# Reading a nanobody interface on the archaeal ribosomal protein L38e

## The surface under the binder

The target is the 50S ribosomal protein L38e from Archaea, a small protein of the large ribosomal subunit. The binder is a nanobody, numbered sequentially along the chain shown rather than by an antibody scheme.

Target sequence: MEVEIKEVNIMPEEITDVEKFLEIAKTRASECRIKKSGEHVKIKLRTPSKLYTLKTDSAHAEEILKQIEIEHIEM

Starting binder, the first parent sequence: DVQLQESGGGLVQAGGSLRLSCAASGSSVSTGIWGWWRQAPGKEREFVARIDSRGITILADSVKGRFTISIDSAENTLALQMNRLKPEDTAVYYCFADVNAEYWGQGTQVTVSS

Predicted starting complex, target first:
């Protein structure tokens, strides 16, 4: 019997505090992904243990992304 | 199950150098994100440097050009080379890992005298 262990159970966390989000981006994140959906923009930070999401609009997203040093990946 | 043990702290004169080491068990330093944070008396813990599994590093602006972070896969250790030390670098330095959870060492004291 083969058992496939799926270790992709990343607990997503929504963050509204931009300063905290930017700190995570600098200190813990390995990837930054951007998803646009209508008027909304989601910026997602992947750390080895967690996924963090910030929901905002296009104008604020642009300002936030300028401060994120790691590569931006558009979805 | 990940354990981190710092060493290499001590007293050094301004302009001097120190090398901190962090011995890791329970996970490879070649996976996840590994780094250093520091806390001076009366201040919040602040980010110093981190290295990811691809070897890409990010350092705090206050230490760029003076500090270098590295890993040694053979010894399973994380290192922080600190050059041109200043009194404001005085702090307890903590080894940090994010692999499947967040892990912290106990800290090592660095004191830079003028």

The nanobody covers the end of a target helix (Ala25, Lys26, Thr27, Arg28), the adjoining Ala29 and Ser30, and a second stretch formed by Thr47, Pro48 and Ser49. Lys26 and Arg28 make this surface positively charged, while Pro48 offers a greasy patch. In the starting model, the binder's framework residues Trp37 and Phe47 lie against the helix, and its Asp61 forms a salt bridge with the target's Lys26. All structures and rankings here are computed; nothing has been measured.

## CDR1 and CDR2 along the helix end

The first mutant carries I33W + V99A. It ranks far worse than the parent sequence, which stays in place. Ile33, in CDR1, rests against the target's Arg28, Ala29, Ser30 and Pro48; Val99, in CDR3, only grazes Pro48 and Ser49. The model finds no dependable placement for the mutant. Tryptophan's bulk may be too much for the space Ile33 fills, but the paired replacement leaves this open.

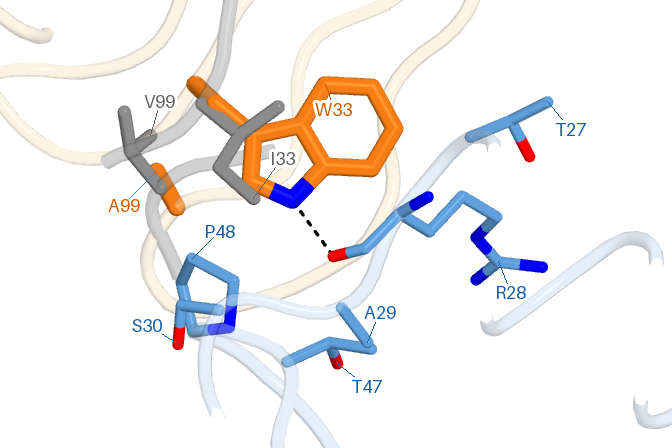
I33W + V99A near the target's Arg28, Ala29, Ser30 and Pro48, with the old side chains gray, the new ones orange and the target's residues blue. Here and below, any dashes link polar atoms that lie close in one sampled model; the discussion ignores those that don't recur across predictions.

Next comes I58Q + D98I, and its predicted affinity falls steeply; the parent sequence is unchanged. In the parent, CDR2 residue Ile58 covers the target's Lys26. Asp98, in CDR3, hydrogen-bonds to Thr47 and Ser49, including the backbone of Ser49, and touches Pro48. The mutant's docking is too uncertain to show new contacts. Isoleucine cannot replace aspartate's hydrogen bonds, a likely part of the loss, though I58Q may contribute too.

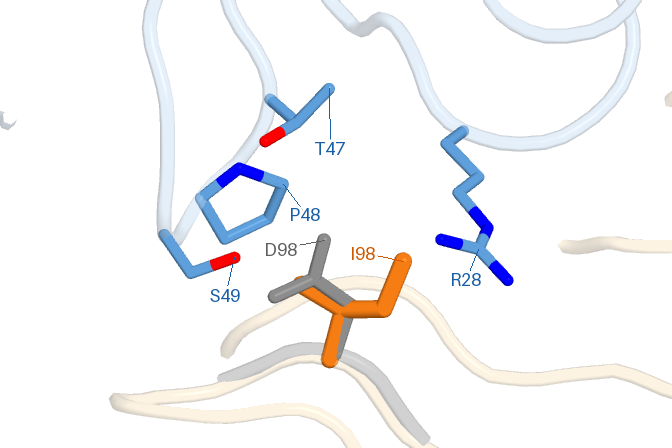
D98I laid onto the earlier design's pose, near the target's Arg28, Thr47, Pro48 and Ser49.

The following mutant joins R50W + I58H, both in CDR2. Again the ranking is far worse, and the replacements are not kept. The side chain of Arg50 hydrogen-bonds to the target's backbone at Ala25, Lys26 and Ala29 and lies against Thr27, while Ile58 covers Lys26. No trustworthy arrangement emerges for the pair. Tryptophan probably cannot supply the several polar contacts that arginine makes, but the two effects are not separated.

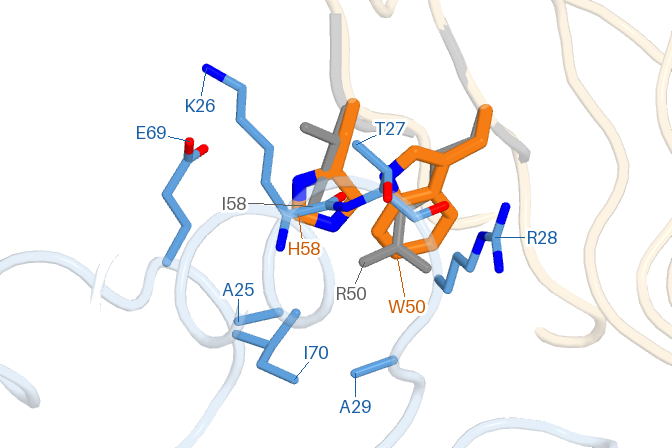
R50W + I58H laid onto the earlier design's pose, near the target's Lys26, Thr27 and Ala29.

## CDR3 between Arg28 and Ser49

Here the mutant is V99T + E102L, two CDR3 replacements. It ranks better than its parent and becomes the new parent sequence. Glu102 had a salt bridge with the target's Arg28; Leu102 instead lies against that residue, and the binder's Asp98 now forms a salt bridge with it. Thr99 gains a backbone-to-backbone hydrogen bond with the target's Ser49, while Phe96 loses its contact with Arg28. One inference is that Leu102 adds greasy contact while Asp98 answers the charge. Which replacement matters more is unknown.

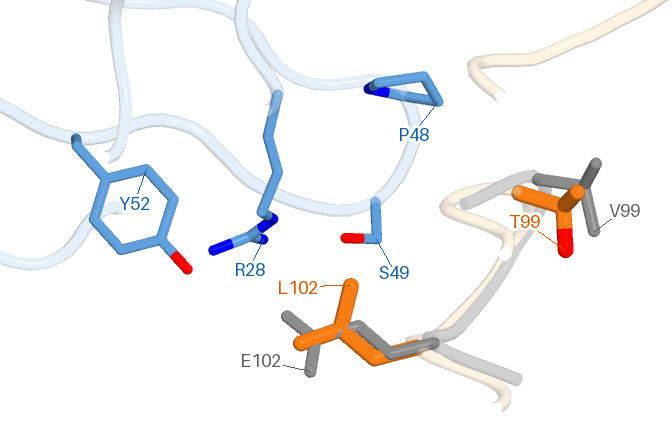
V99T + E102L near the target's Arg28, Pro48 and Ser49.

A single replacement, L102I, follows. Its ranking drops far below the parent sequence, which stands. Leu102 lies against the target's Arg28, and with isoleucine the model no longer settles on a reliable binding arrangement. Both side chains are greasy and equal in size, differing only in where they branch. The contacts do not explain so large a drop.

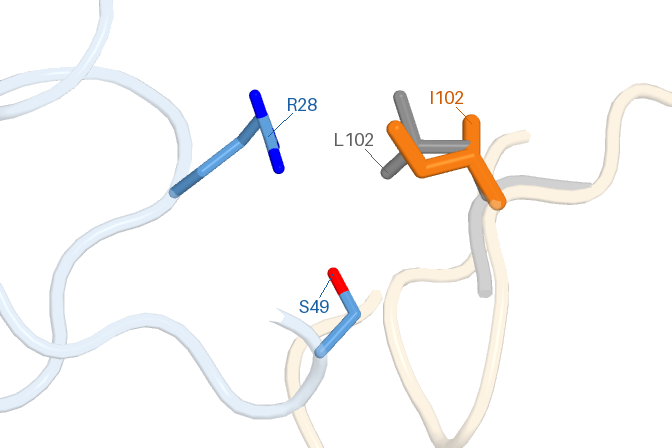
L102I laid onto the earlier design's pose, near the target's Arg28 and Ser49.

## Ile58 over Lys26, Asp98 beside Arg28

In the mutant I58D, only the CDR2 position changes. Predicted affinity falls heavily, and the parent sequence remains. Ile58 covers the target's Lys26, so an acidic side chain might look well matched to that positive charge. Yet the modelled complex loses its definition. A plausible reason is that a small, charged side chain gives up the greasy contact isoleucine provides.

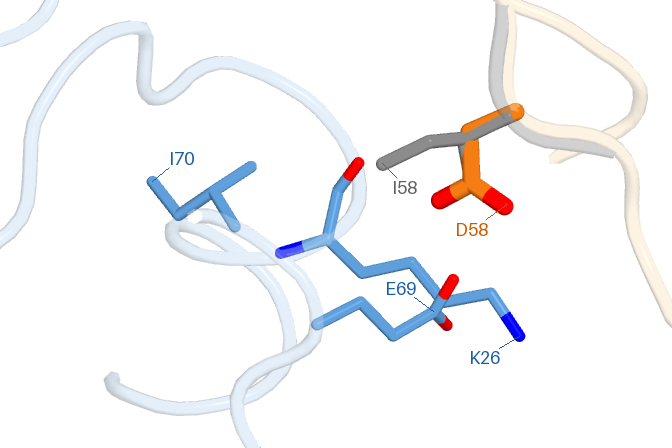
I58D laid onto the earlier design's pose, near the target's Lys26, Glu69 and Ile70.

D98L is also tested alone. It ranks far worse, so Asp98 stays in the parent sequence. This aspartate now has a salt bridge with the target's Arg28, hydrogen bonds to both the side chain and backbone of Ser49, and contact with Pro48. With leucine, the predicted position of the binder becomes unreliable. Leucine could still touch Pro48, but it has neither charge nor hydrogen-bonding groups, which probably accounts for much of the fall.

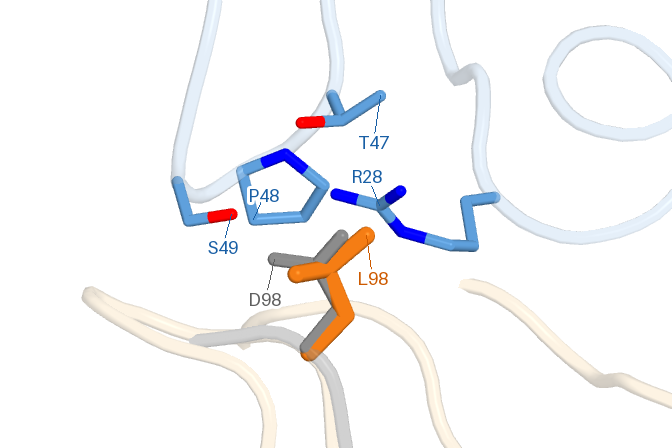
D98L laid onto the earlier design's pose, near the target's Arg28, Pro48 and Ser49.

The next mutant combines G32L + D98Y, spanning CDR1 and CDR3. It too ranks far below the parent sequence and is set aside. Gly32 merely brushes the target's Pro48, whereas Asp98 holds Arg28 and Ser49. Nothing firm can be read from the mutant's modelled interface. Tyrosine can form a hydrogen bond but lacks aspartate's negative charge, one likely cost; the bulk added at position 32 may be another.

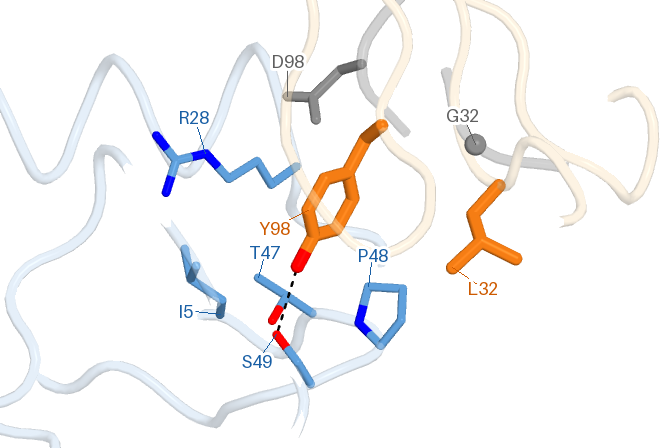
G32L + D98Y near the target's Arg28, Thr47, Pro48 and Ser49.

R50W returns in a different pair, R50W + L102D. The outcome is a far worse ranking, with no change to the parent sequence. Arg50 hydrogen-bonds through its side chain to the target's backbone at Lys26 and Ala29 and touches Thr27; Leu102 lies against Arg28. Those contacts give way to an unresolved placement. Losing arginine's polar reach is again a reasonable suspect, but L102D changes at the same time.

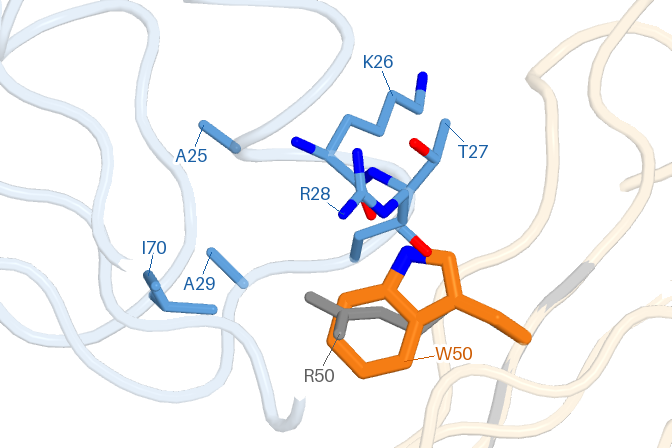
R50W laid onto the earlier design's pose, near the target's Lys26, Thr27 and Ala29.

With I58E + T99I, CDR2 and CDR3 change together. Predicted affinity drops far below that of the parent sequence, which is retained. Ile58 covers the target's Lys26, and Thr99 shares a backbone-to-backbone hydrogen bond with Ser49. The model gives no dependable view of either new side chain. Glutamate is longer than aspartate but equally charged, so lost greasy contact at position 58 remains a possible cause; T99I clouds the reading.

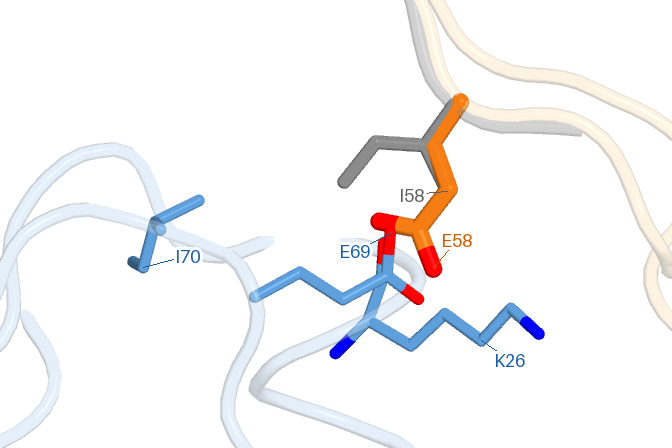
I58E laid onto the earlier design's pose, near the target's Lys26, Glu69 and Ile70.

## CDR1 and CDR3 around Pro48

The mutant I33L makes one replacement in CDR1. It ranks better, and Leu33 enters the parent sequence. Ile33 touches the target's Arg28, Ala29, Ser30 and Pro48; Leu33 keeps only Arg28 and Pro48. The greasy character is preserved, but a shorter list of contacts does not explain the gain.

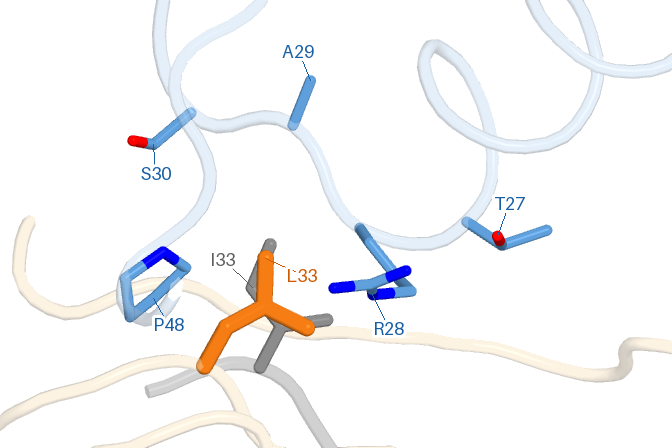
I33L near the target's Arg28, Ala29, Ser30 and Pro48.

T99W + L102Y places two aromatic residues in CDR3. The mutant ranks far worse, leaving the parent sequence as it was. Thr99 has its backbone hydrogen bond with the target's Ser49, and Leu102 lies against Arg28. Once both change, the binder has no clearly predicted seat on the target. The added bulk may crowd this stretch, though the pair cannot show which residue is responsible.

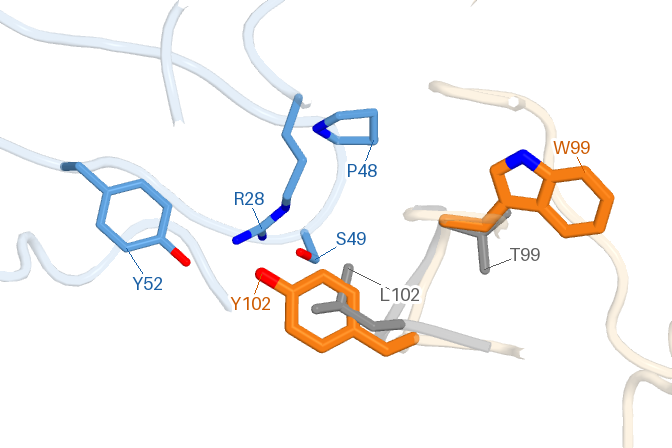
T99W + L102Y laid onto the earlier design's pose, near the target's Arg28, Pro48 and Ser49.

D98I is now tested by itself. Its ranking is far worse, and Asp98 is retained. The parent's aspartate pairs with the target's Arg28, hydrogen-bonds to the side chain and backbone of Ser49, and touches Pro48. With isoleucine, the modelled interface is no longer well defined. As with leucine, the missing charge and hydrogen bonds offer the simplest explanation.

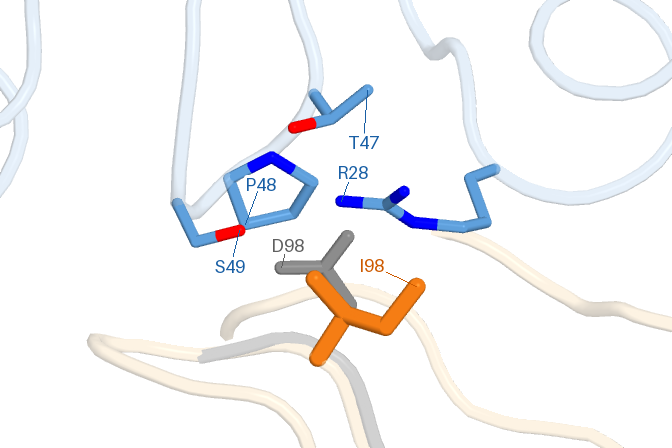
D98I laid onto the earlier design's pose, near the target's Arg28, Thr47, Pro48 and Ser49.

## The CDR2 edge and the CDR3 tip

The next pair is I58H + T99F. It falls far behind the parent sequence, which carries on. Ile58 now touches the target's Glu69 as well as Lys26, while Thr99 keeps its backbone hydrogen bond with Ser49. The mutant yields no interface that can be read with confidence. Histidine is more polar than isoleucine and may suit this contact less well, but T99F could also be to blame.

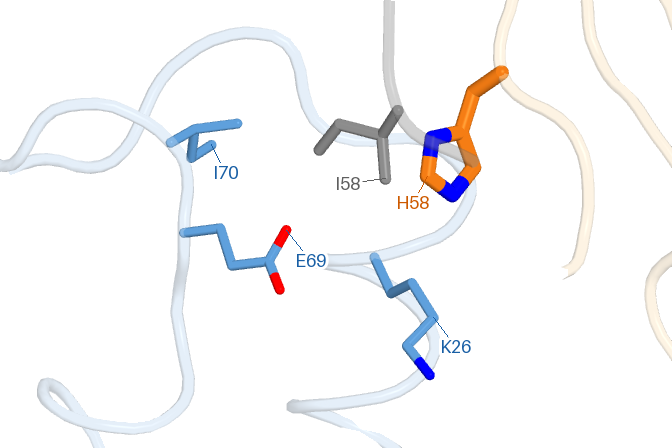
I58H near the target's Lys26, Glu69 and Ile70.

W34Y + L59F changes one residue in CDR1 and one in CDR2. The mutant ranks better and becomes the parent sequence. Neither Trp34 nor Tyr34 has a steady contact with the target, and position 59 only grazes Lys26 before and after. The direct contacts therefore do not explain the gain, nor do they divide it between the two replacements.

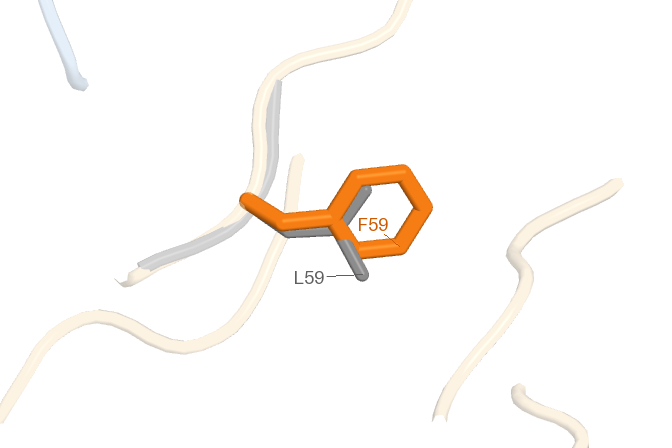
L59F, with no target residue close enough to be drawn.

Then comes T99V + L102D, both in CDR3. The ranking is far worse, and the parent sequence is kept. Here the model does show an interface, but a shifted one. Asp102 forms a salt bridge with the target's Arg28 where Leu102 had lain against it; Val99 only grazes Pro48 and Ser49, without Thr99's backbone hydrogen bond. Trp37 and Phe47 lose their contacts with Thr27 and Lys26, respectively. Trp37 gains a hydrogen bond to Glu23, and Phe96 touches Arg28. The new salt bridge evidently does not make up for the wider rearrangement, whose cause the pair leaves open.

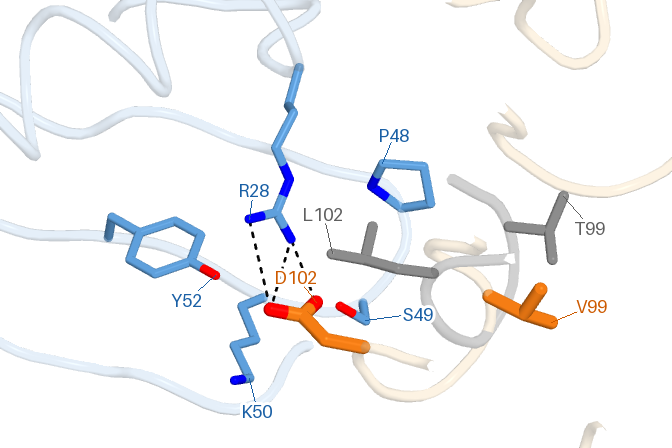
T99V + L102D near the target's Arg28, Pro48 and Ser49.

## The resulting interface

The last parent sequence is the overall best and ranks far better than the starting binder. It carries I33L + W34Y + L59F + V99T + E102L, and its interface is predicted with confidence.

Final binder: DVQLQESGGGLVQAGGSLRLSCAASGSSVSTGLYGWWRQAPGKEREFVARIDSRGITIFADSVKGRFTISIDSAENTLALQMNRLKPEDTAVYYCFADTNALYWGQGTQVTVSS

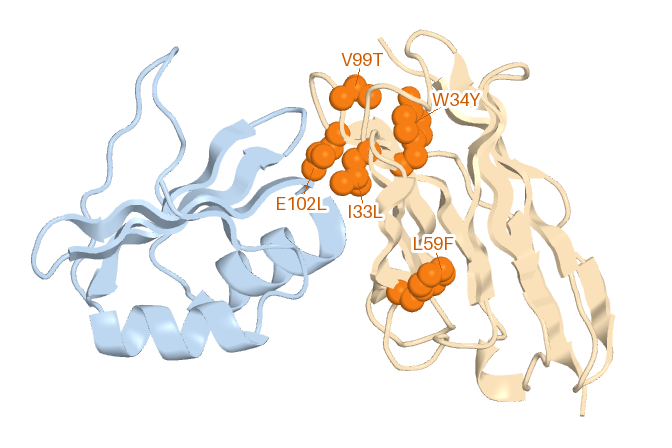
The whole final complex, with the target pale blue, the binder pale orange and the side chains that differ from the start shown as orange spheres.

## What this target wants from a binder

The predictions favor an acidic residue at position 98, where aspartate meets the target's Arg28 and Ser49. Leucine and isoleucine each rank far worse there when tested alone, and tyrosine does so in a pair. They also favor greasy isoleucine at position 58, over Lys26 and Glu69. Aspartate is costly there by itself; glutamine, glutamate and histidine appear only in losing pairs.

At position 33, leucine beside Arg28 and Pro48 is preferred to isoleucine, while tryptophan is doubtful. Position 102 favors leucine against Arg28: isoleucine alone is costly, and aspartate and tyrosine do poorly in pairs. Threonine suits position 99, where the backbone meets Ser49, but that residue is never tested alone. Arg50, with its side-chain hydrogen bonds to the target's backbone, looks worth keeping, although tryptophan is tried there only alongside other changes.

The broader lesson is to match charge where it is well placed, as at Asp98, without assuming that every acidic residue near Lys26 or Arg28 will help. The predictions also advise caution with bulky or polar replacements at the greasy contacts. Tyr34 and Phe59 accompany a better ranking together, for reasons the contacts do not reveal.